# Fitting a nanobody to a DUF1653 domain-containing protein

This site on a DUF1653 domain-containing protein from Betaproteobacteria places aromatic and aliphatic side chains close to charged ones. A binder has to cover the nonpolar surface while leaving those charges either solvated or suitably paired. All structures and outcomes here are computed predictions, not laboratory measurements.

Target sequence: MLTAPARRFRHYKGGLYELVCEATLEADLSTMIVYRAADGSVWCRPAAVFFELIEVDGVKVQRFTPLD

Starting nanobody: EVQLVESGGGLVQPGGSLRLSCAASGFSMNQYIISWVRQAPGKGLEWIGRILVGVLARYNPSLKSLVTISRDNSKNTLYLQMNSLRAEDTATYYCARAPLSAPVGGVENGSGFDYWGQGTTVTVSS

The two are predicted to dock like this:
């Protein structure tokens, strides 16, 4: 049963992404975040990278900022 | 400073339900894995589960039917709903945080946590 829309994120470079799911990378047991780009392509990256703070022009910002 | 404060423990009858709270301060829950973990008297740590971003939940398979974890990001607070409680669920319940880079197997075996709350005691008495 589908219950709620997927959480959406804005990448610090402006792109919009949709959360798909989480996964475990078999090679090292790391948590991966799976997300969809506006063009429909699906990507994954470690949770530590997905949720990290990065520095843009001297200011720390979220790599992916939740849209609510 | 970093704090994790559990509350909501107490005495409950078998078959009853209870909701525990974990209030976090000094950091954002979005930057860490925050888990519920319990320890029954004389036993080791048992990982219960965790939730990322309020929607990505993982649970200990042996407890999955008995528990639900939720999160209120506006209050930086994690919840544990427990149902159909049994005497064996008597334990001290903790919330604990780990870095997002922690391996799944480590956290799920009760390791890799860098900060623990004081715990809240649940007693299920027949």
């Amino acid at each position: 049963m589908l219950t709620a829309p997927a959480r959406r994120f804005r990448h610090y470079k402006g792109g919009l992404y949709e959360l798909v799911c989480e996964a475990t990378l078999e090679a090292d047991l790391s948590t991966m975040i799976v997300y969809r780009a506006a063009d429909g392509s699906v990507w994954c990256r470690p949770a530590a990278v997905f949720f990290e703070l990065i520095e843009v022009d001297g200011v720390k910002v979220q790599r992916f900022t939740p849209l609510d | 400073e970093v704090q994790l404060v559990e509350s909501g423990g107490g005495l409950v009858q078998p078959g009853g339900s209870l909701r525990l709270s974990c209030a976090a301060s000094g950091f954002s829950m979005n930057q860490y894995i925050i888990s519920w973990v319990r320890q029954a008297p004389g036993k080791g740590l048992e990982w219960i589960g965790r939730i990322l971003v309020g929607v990505l939940a993982r649970y200990n398979p042996s407890l999955k039917s008995l528990v639900t974890i939720s999160r209120d990001n506006s209050k930086n607070t994690l919840y544990l709903q427990m149902n159909s409680l049994r005497a064996e669920d008597t334990a001290t319940y903790y919330c604990a945080r780990a870095p997002l880079s922690a391996p799944v197997g480590g956290v799920e075996n009760g390791s890799g946590f860098d900060y623990w709350g004081q715990g809240t005691t649940v007693t299920v008495s027949s």

Numbering is sequential along each chain and follows no antibody scheme. Each round is compared with the incumbent, the best design up to that point.

## Round 1: R58S

R58S is predicted to be harmful. In the binder's CDR2, Arg58 forms a salt bridge with target Glu22 and a hydrogen bond with target Thr24. Serine is short and uncharged, and the variant has no reliable bound pose, so the starting design stays.

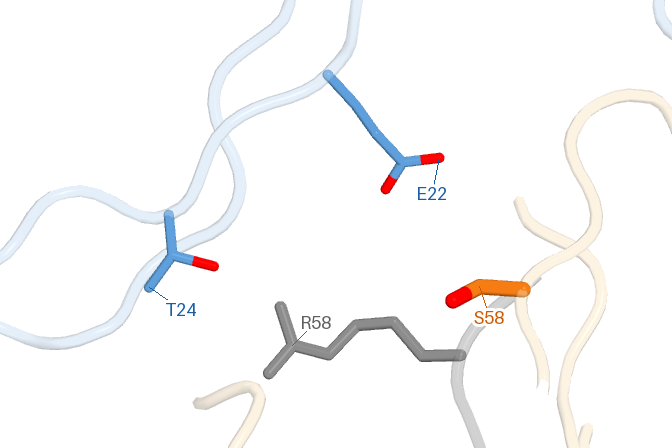
R58S beside target Glu22 and Thr24, with the old side chain gray, the new one orange and target residues blue. Here and below, any dashes link polar atoms that lie close in one sampled model; the text goes by what most predictions agree on, which may be fewer bonds.

## Round 2: S101L+P103V

The predicted effect of S101L+P103V is negative. In CDR3, Ser101 only grazes target Ala48, as Pro103 does target Asp28 and Leu29. The variant cannot be placed with confidence, and neither mutation can be blamed separately.

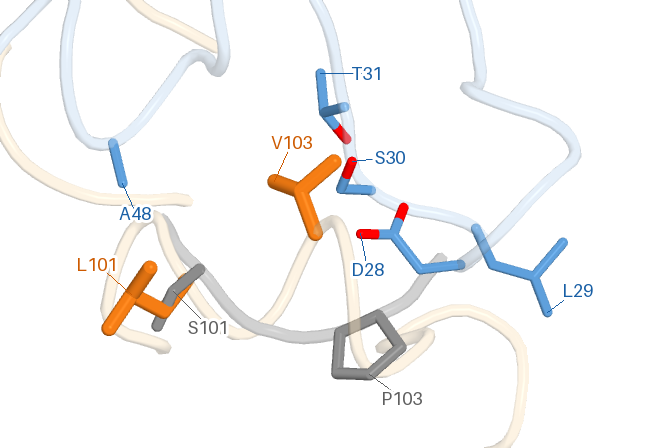
S101L+P103V laid onto the incumbent's pose, near target Asp28, Leu29 and Ala48.

## Round 3: R58Y

R58Y is predicted to weaken binding. Tyrosine offers bulk and a hydroxyl, but no charge to pair with target Glu22, and no dependable pose emerges. In this background, arginine's reach and charge may help to settle the loop.

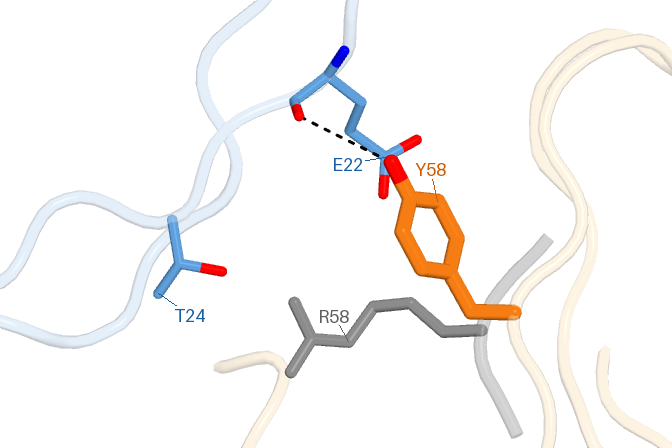
R58Y with target Glu22 and Thr24.

## Round 4: G110I

G110I is predicted to be harmless but brings no gain. Neither glycine nor isoleucine at this CDR3 position keeps a lasting contact with the target, and the incumbent retains glycine.

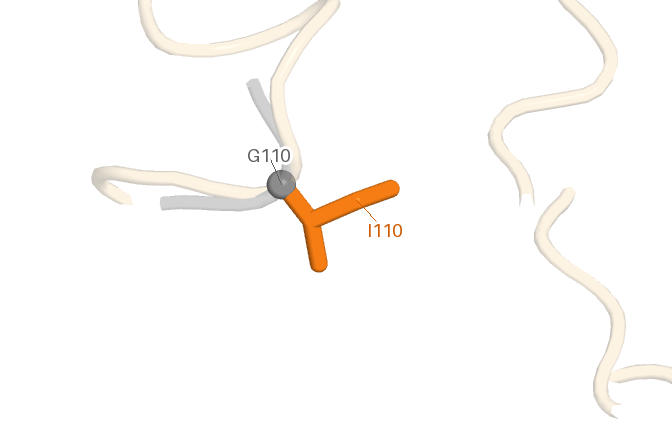
G110I, with no target residue near enough to draw.

## Round 5: V53A

V53A is predicted to be highly advantageous and is carried forward. In CDR2, Val53 rests against target Phe51 and makes a backbone hydrogen bond to target Arg7. Alanine keeps only the Phe51 contact, but neighboring binder Leu52 now meets target Thr31, Ala47 and Phe51. Removing the branched side chain probably lets the loop seat more closely.

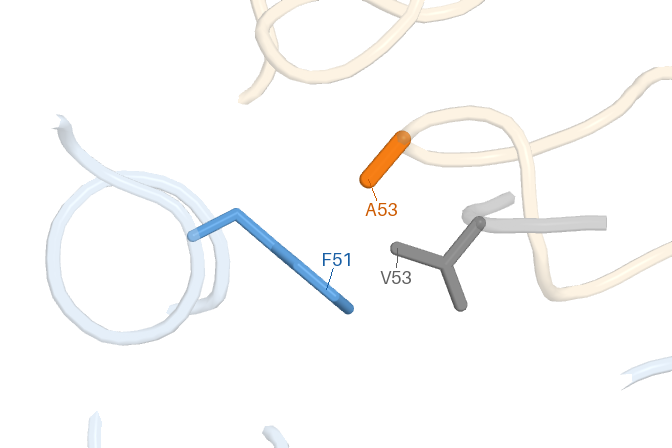
V53A at target Phe51, with the old binder laid onto the new pose.

## Round 6: L56R

L56R is computed to be strongly unfavorable. Like Leu56 in CDR2, arginine lies against target Leu19 and Glu22, and it adds a salt bridge to the latter. Binder Leu52 meanwhile trades target Ala47 for Glu22. The new ion pair may not repay the cost of desolvating a charge and disturbing nearby packing.

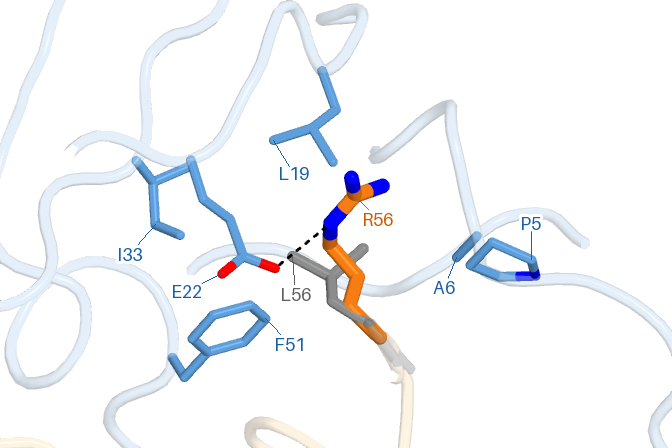
L56R among target Leu19, Glu22, Ile33 and Phe51.

## Round 7: V55L+P103W

V55L+P103W is predicted to be damaging. In CDR2, Val55 touches target Phe51 and Pro66, while leucine keeps Phe51 and exchanges Pro66 for Arg7 and Phe9. In CDR3, Trp103 leans on target Leu29, which proline only brushes, and binder Val104 loses target Thr24. The contacts do not reveal which mutation is responsible.

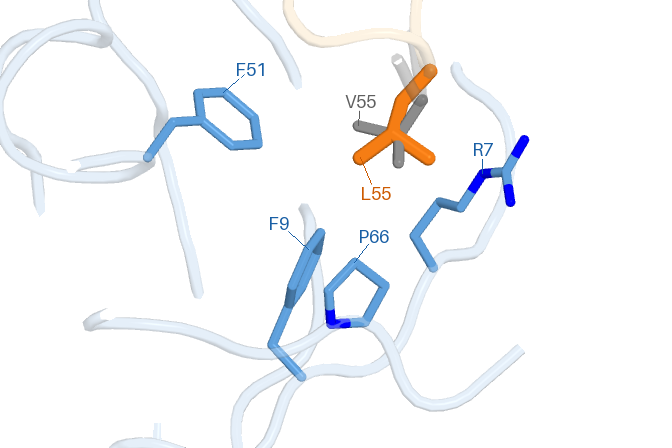
V55L with target Arg7, Phe9, Phe51 and Pro66.

## Round 8: L52Y

For L52Y, the predicted effect is strongly negative. Tyrosine keeps leucine's contacts with target Thr31, Ala47 and Phe51 and adds a hydrogen bond to the backbone of target Ala48. Its CDR2 neighbors shift their contacts, however, and Leu100 in CDR3 loses target Ala47 and Phe51. The larger ring may crowd a surface that the loops share.

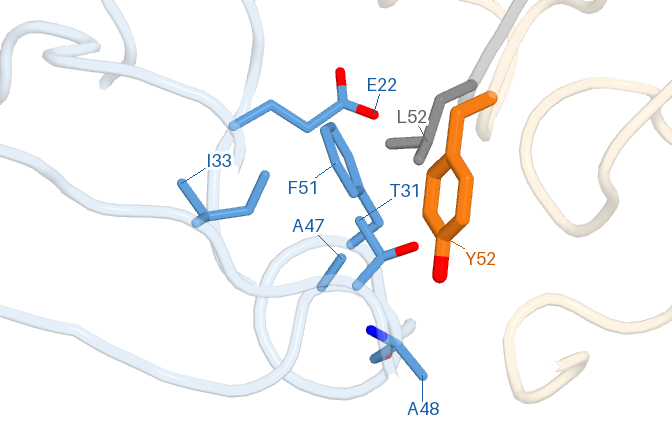
L52Y near target Thr31, Ala47, Ala48 and Phe51.

## Round 9: A53V+R58K

A53V+R58K is predicted to be very harmful. It replaces both the alanine against target Phe51 and the arginine paired with target Glu22, and no trustworthy pose results. Round 5 makes the returning valine a plausible cause, although lysine's share is not isolated.

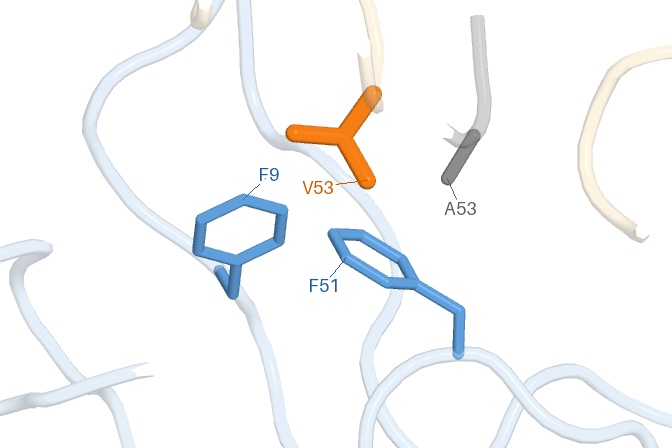
A53V laid onto the incumbent's pose, beside target Phe9 and Phe51.

## Round 10: A57I+R58K

A57I+R58K is predicted to be helpful, and both mutations join Ala53 in the incumbent. Position 57 in CDR2 has no stable target contact before or after, and Lys58 gives up arginine's salt bridge to target Glu22. Binder Leu56 moves from target Leu19 to Phe51, which binder Leu100 releases. These contacts do not explain the gain, but the bridge from position 58 appears dispensable in this setting.

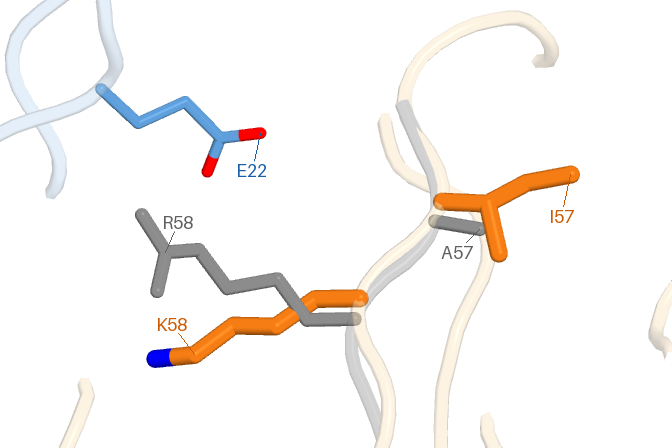
A57I+R58K with target Glu22.

## Round 11: L52I+A53V

L52I+A53V is predicted to weaken binding greatly. Where Leu52 sits firmly against target Thr31, Ala47 and Phe51, isoleucine only skims Glu22, Thr31 and Phe51. Binder Val53 still reaches target Phe51, but binder Val55 no longer does. Adjacent side chains that branch near the backbone may hold CDR2 away from the surface.

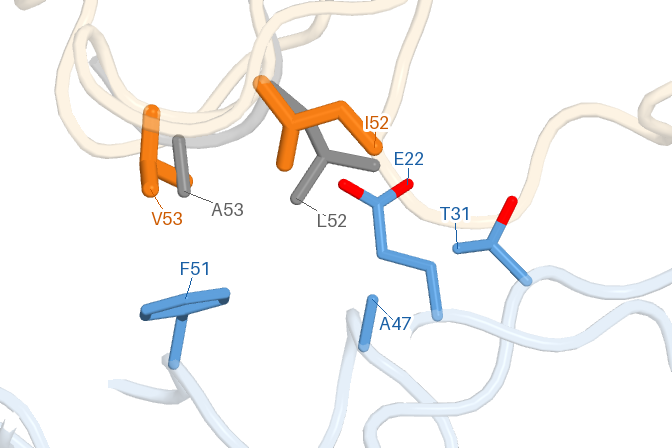
L52I+A53V facing target Glu22, Thr31, Ala47 and Phe51.

## Round 12: L100F

L100F is predicted to be tolerated, with essentially no change. Leucine in CDR3 covers Ala47 and Ala48 on a target helix, and phenylalanine also reaches Phe51. The added contact brings no evident benefit, so Leu100 stays.

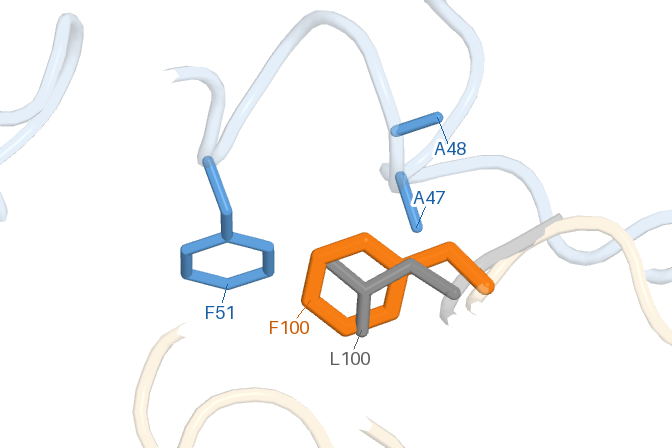
L100F against target Ala47, Ala48 and Phe51.

## Round 13: L52V+L100Y

L52V+L100Y is computed to be highly unfavorable. Together, the incumbent's leucines cover target Thr31, Ala47, Ala48 and Phe51, whereas the variant finds no convincing pose. Valine may fall short, or tyrosine's hydroxyl may suit this largely nonpolar patch poorly, but the two effects cannot be separated.

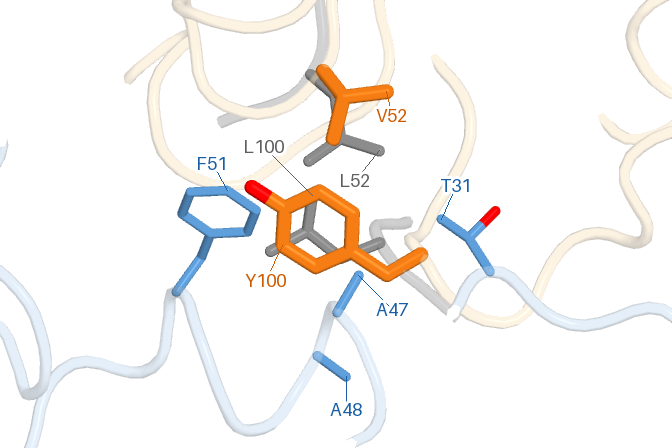
L52V+L100Y with target Thr31, Ala47, Ala48 and Phe51.

## Round 14: A53G

A53G is predicted to strengthen binding and gives the new incumbent. Glycine makes only glancing contact with target Phe51, yet binder Leu100 regains that ring, binder Val55 reaches target Phe9, and Asn30 in CDR1 hydrogen-bonds to target Gln62. Binder Leu52 and Val104 lose target Ala47 and Thr24, respectively. Less bulk or greater backbone freedom probably improves the overall fit.

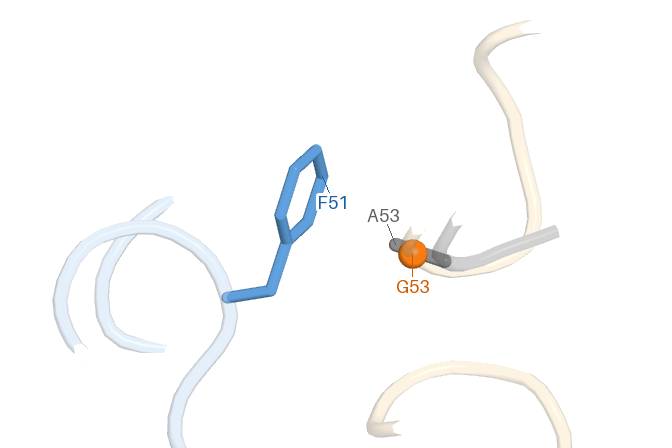
A53G beside target Phe51.

## Round 15: L52M+L56T

L52M+L56T is predicted to be severely damaging. Met52 keeps target Thr31 and Phe51 and adds Ala47. Thr56 hydrogen-bonds to target Glu22 and touches Leu19, but gives up leucine's contact with Phe51. Binder Asn30 and Val55 also lose target Gln62 and Pro66, respectively. These losses may outweigh the new polar bond, though neither mutation is tested alone.

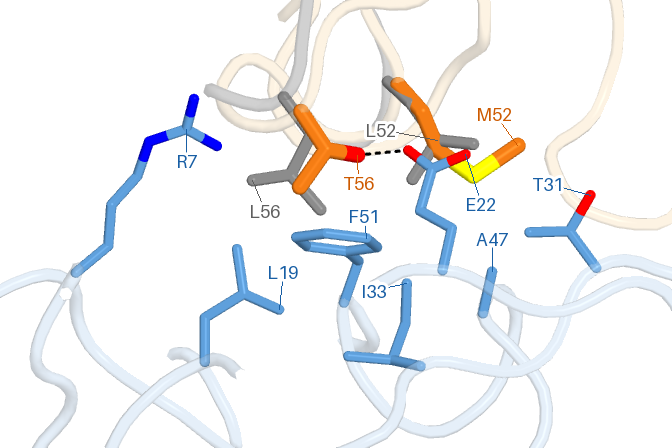
L52M+L56T among target Leu19, Glu22, Thr31, Ala47 and Phe51.

## Round 16: L56F

The predicted effect of L56F is sharply negative. Phenylalanine retains leucine's contacts with target Glu22 and Phe51 and spreads onto Arg7, Phe9, Leu19 and Ile33. Binder Val55 loses target Arg7 and Phe9, which suggests that the ring gains its surface by displacing a neighbor.

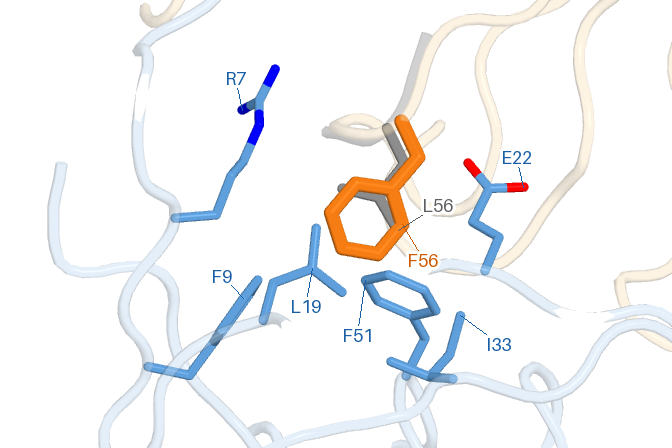
L56F amid target Arg7, Phe9, Leu19, Glu22, Ile33 and Phe51.

## The resulting design: V53G+A57I+R58K

The best design overall comes from round 14. It is predicted to bind far better than the starting nanobody, and its interface is modelled with confidence.

Final nanobody: EVQLVESGGGLVQPGGSLRLSCAASGFSMNQYIISWVRQAPGKGLEWIGRILGGVLIKYNPSLKSLVTISRDNSKNTLYLQMNSLRAEDTATYYCARAPLSAPVGGVENGSGFDYWGQGTTVTVSS

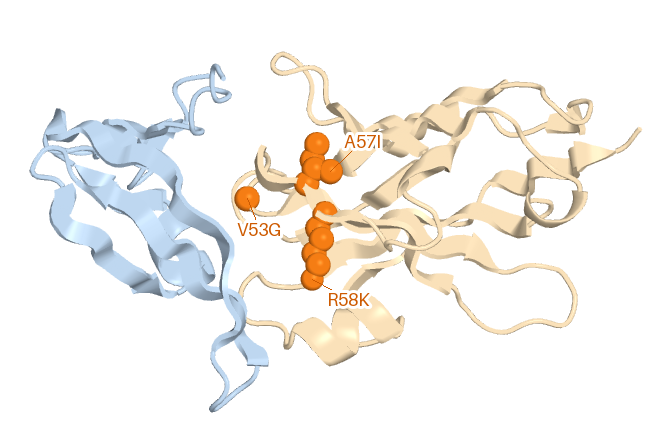
The whole final complex, with the target pale blue, the binder pale orange and side chains that differ from the start as orange spheres.

## What this target wants from a binder

The predictions favor medium-sized nonpolar side chains gathered around target Phe51: Leu52, Val55 and Leu56 from CDR2, and leucine or phenylalanine at CDR3 position 100. Binder position 53 does best when small, with glycine ahead of alanine and alanine far ahead of valine. Ile57 and Lys58 are supported only as a pair, and serine or tyrosine at position 58 is disfavored in the starting background.

Polar contacts complete the modelled interface. Binder Arg50 pairs with target Glu22, binder Asn30 bonds to target Gln62, binder Gln31 bonds to the backbone of target Phe51, and binder Val104 shares a backbone hydrogen bond with target Leu29. These binder positions are never varied, so their importance remains untested.

The predictions argue against tyrosine at binder position 52, valine at 53, and arginine or phenylalanine at 56. An extra hydrogen bond, salt bridge or ring contact can accompany a large predicted loss here, so each mutation should also be judged by how well its neighbors still fit.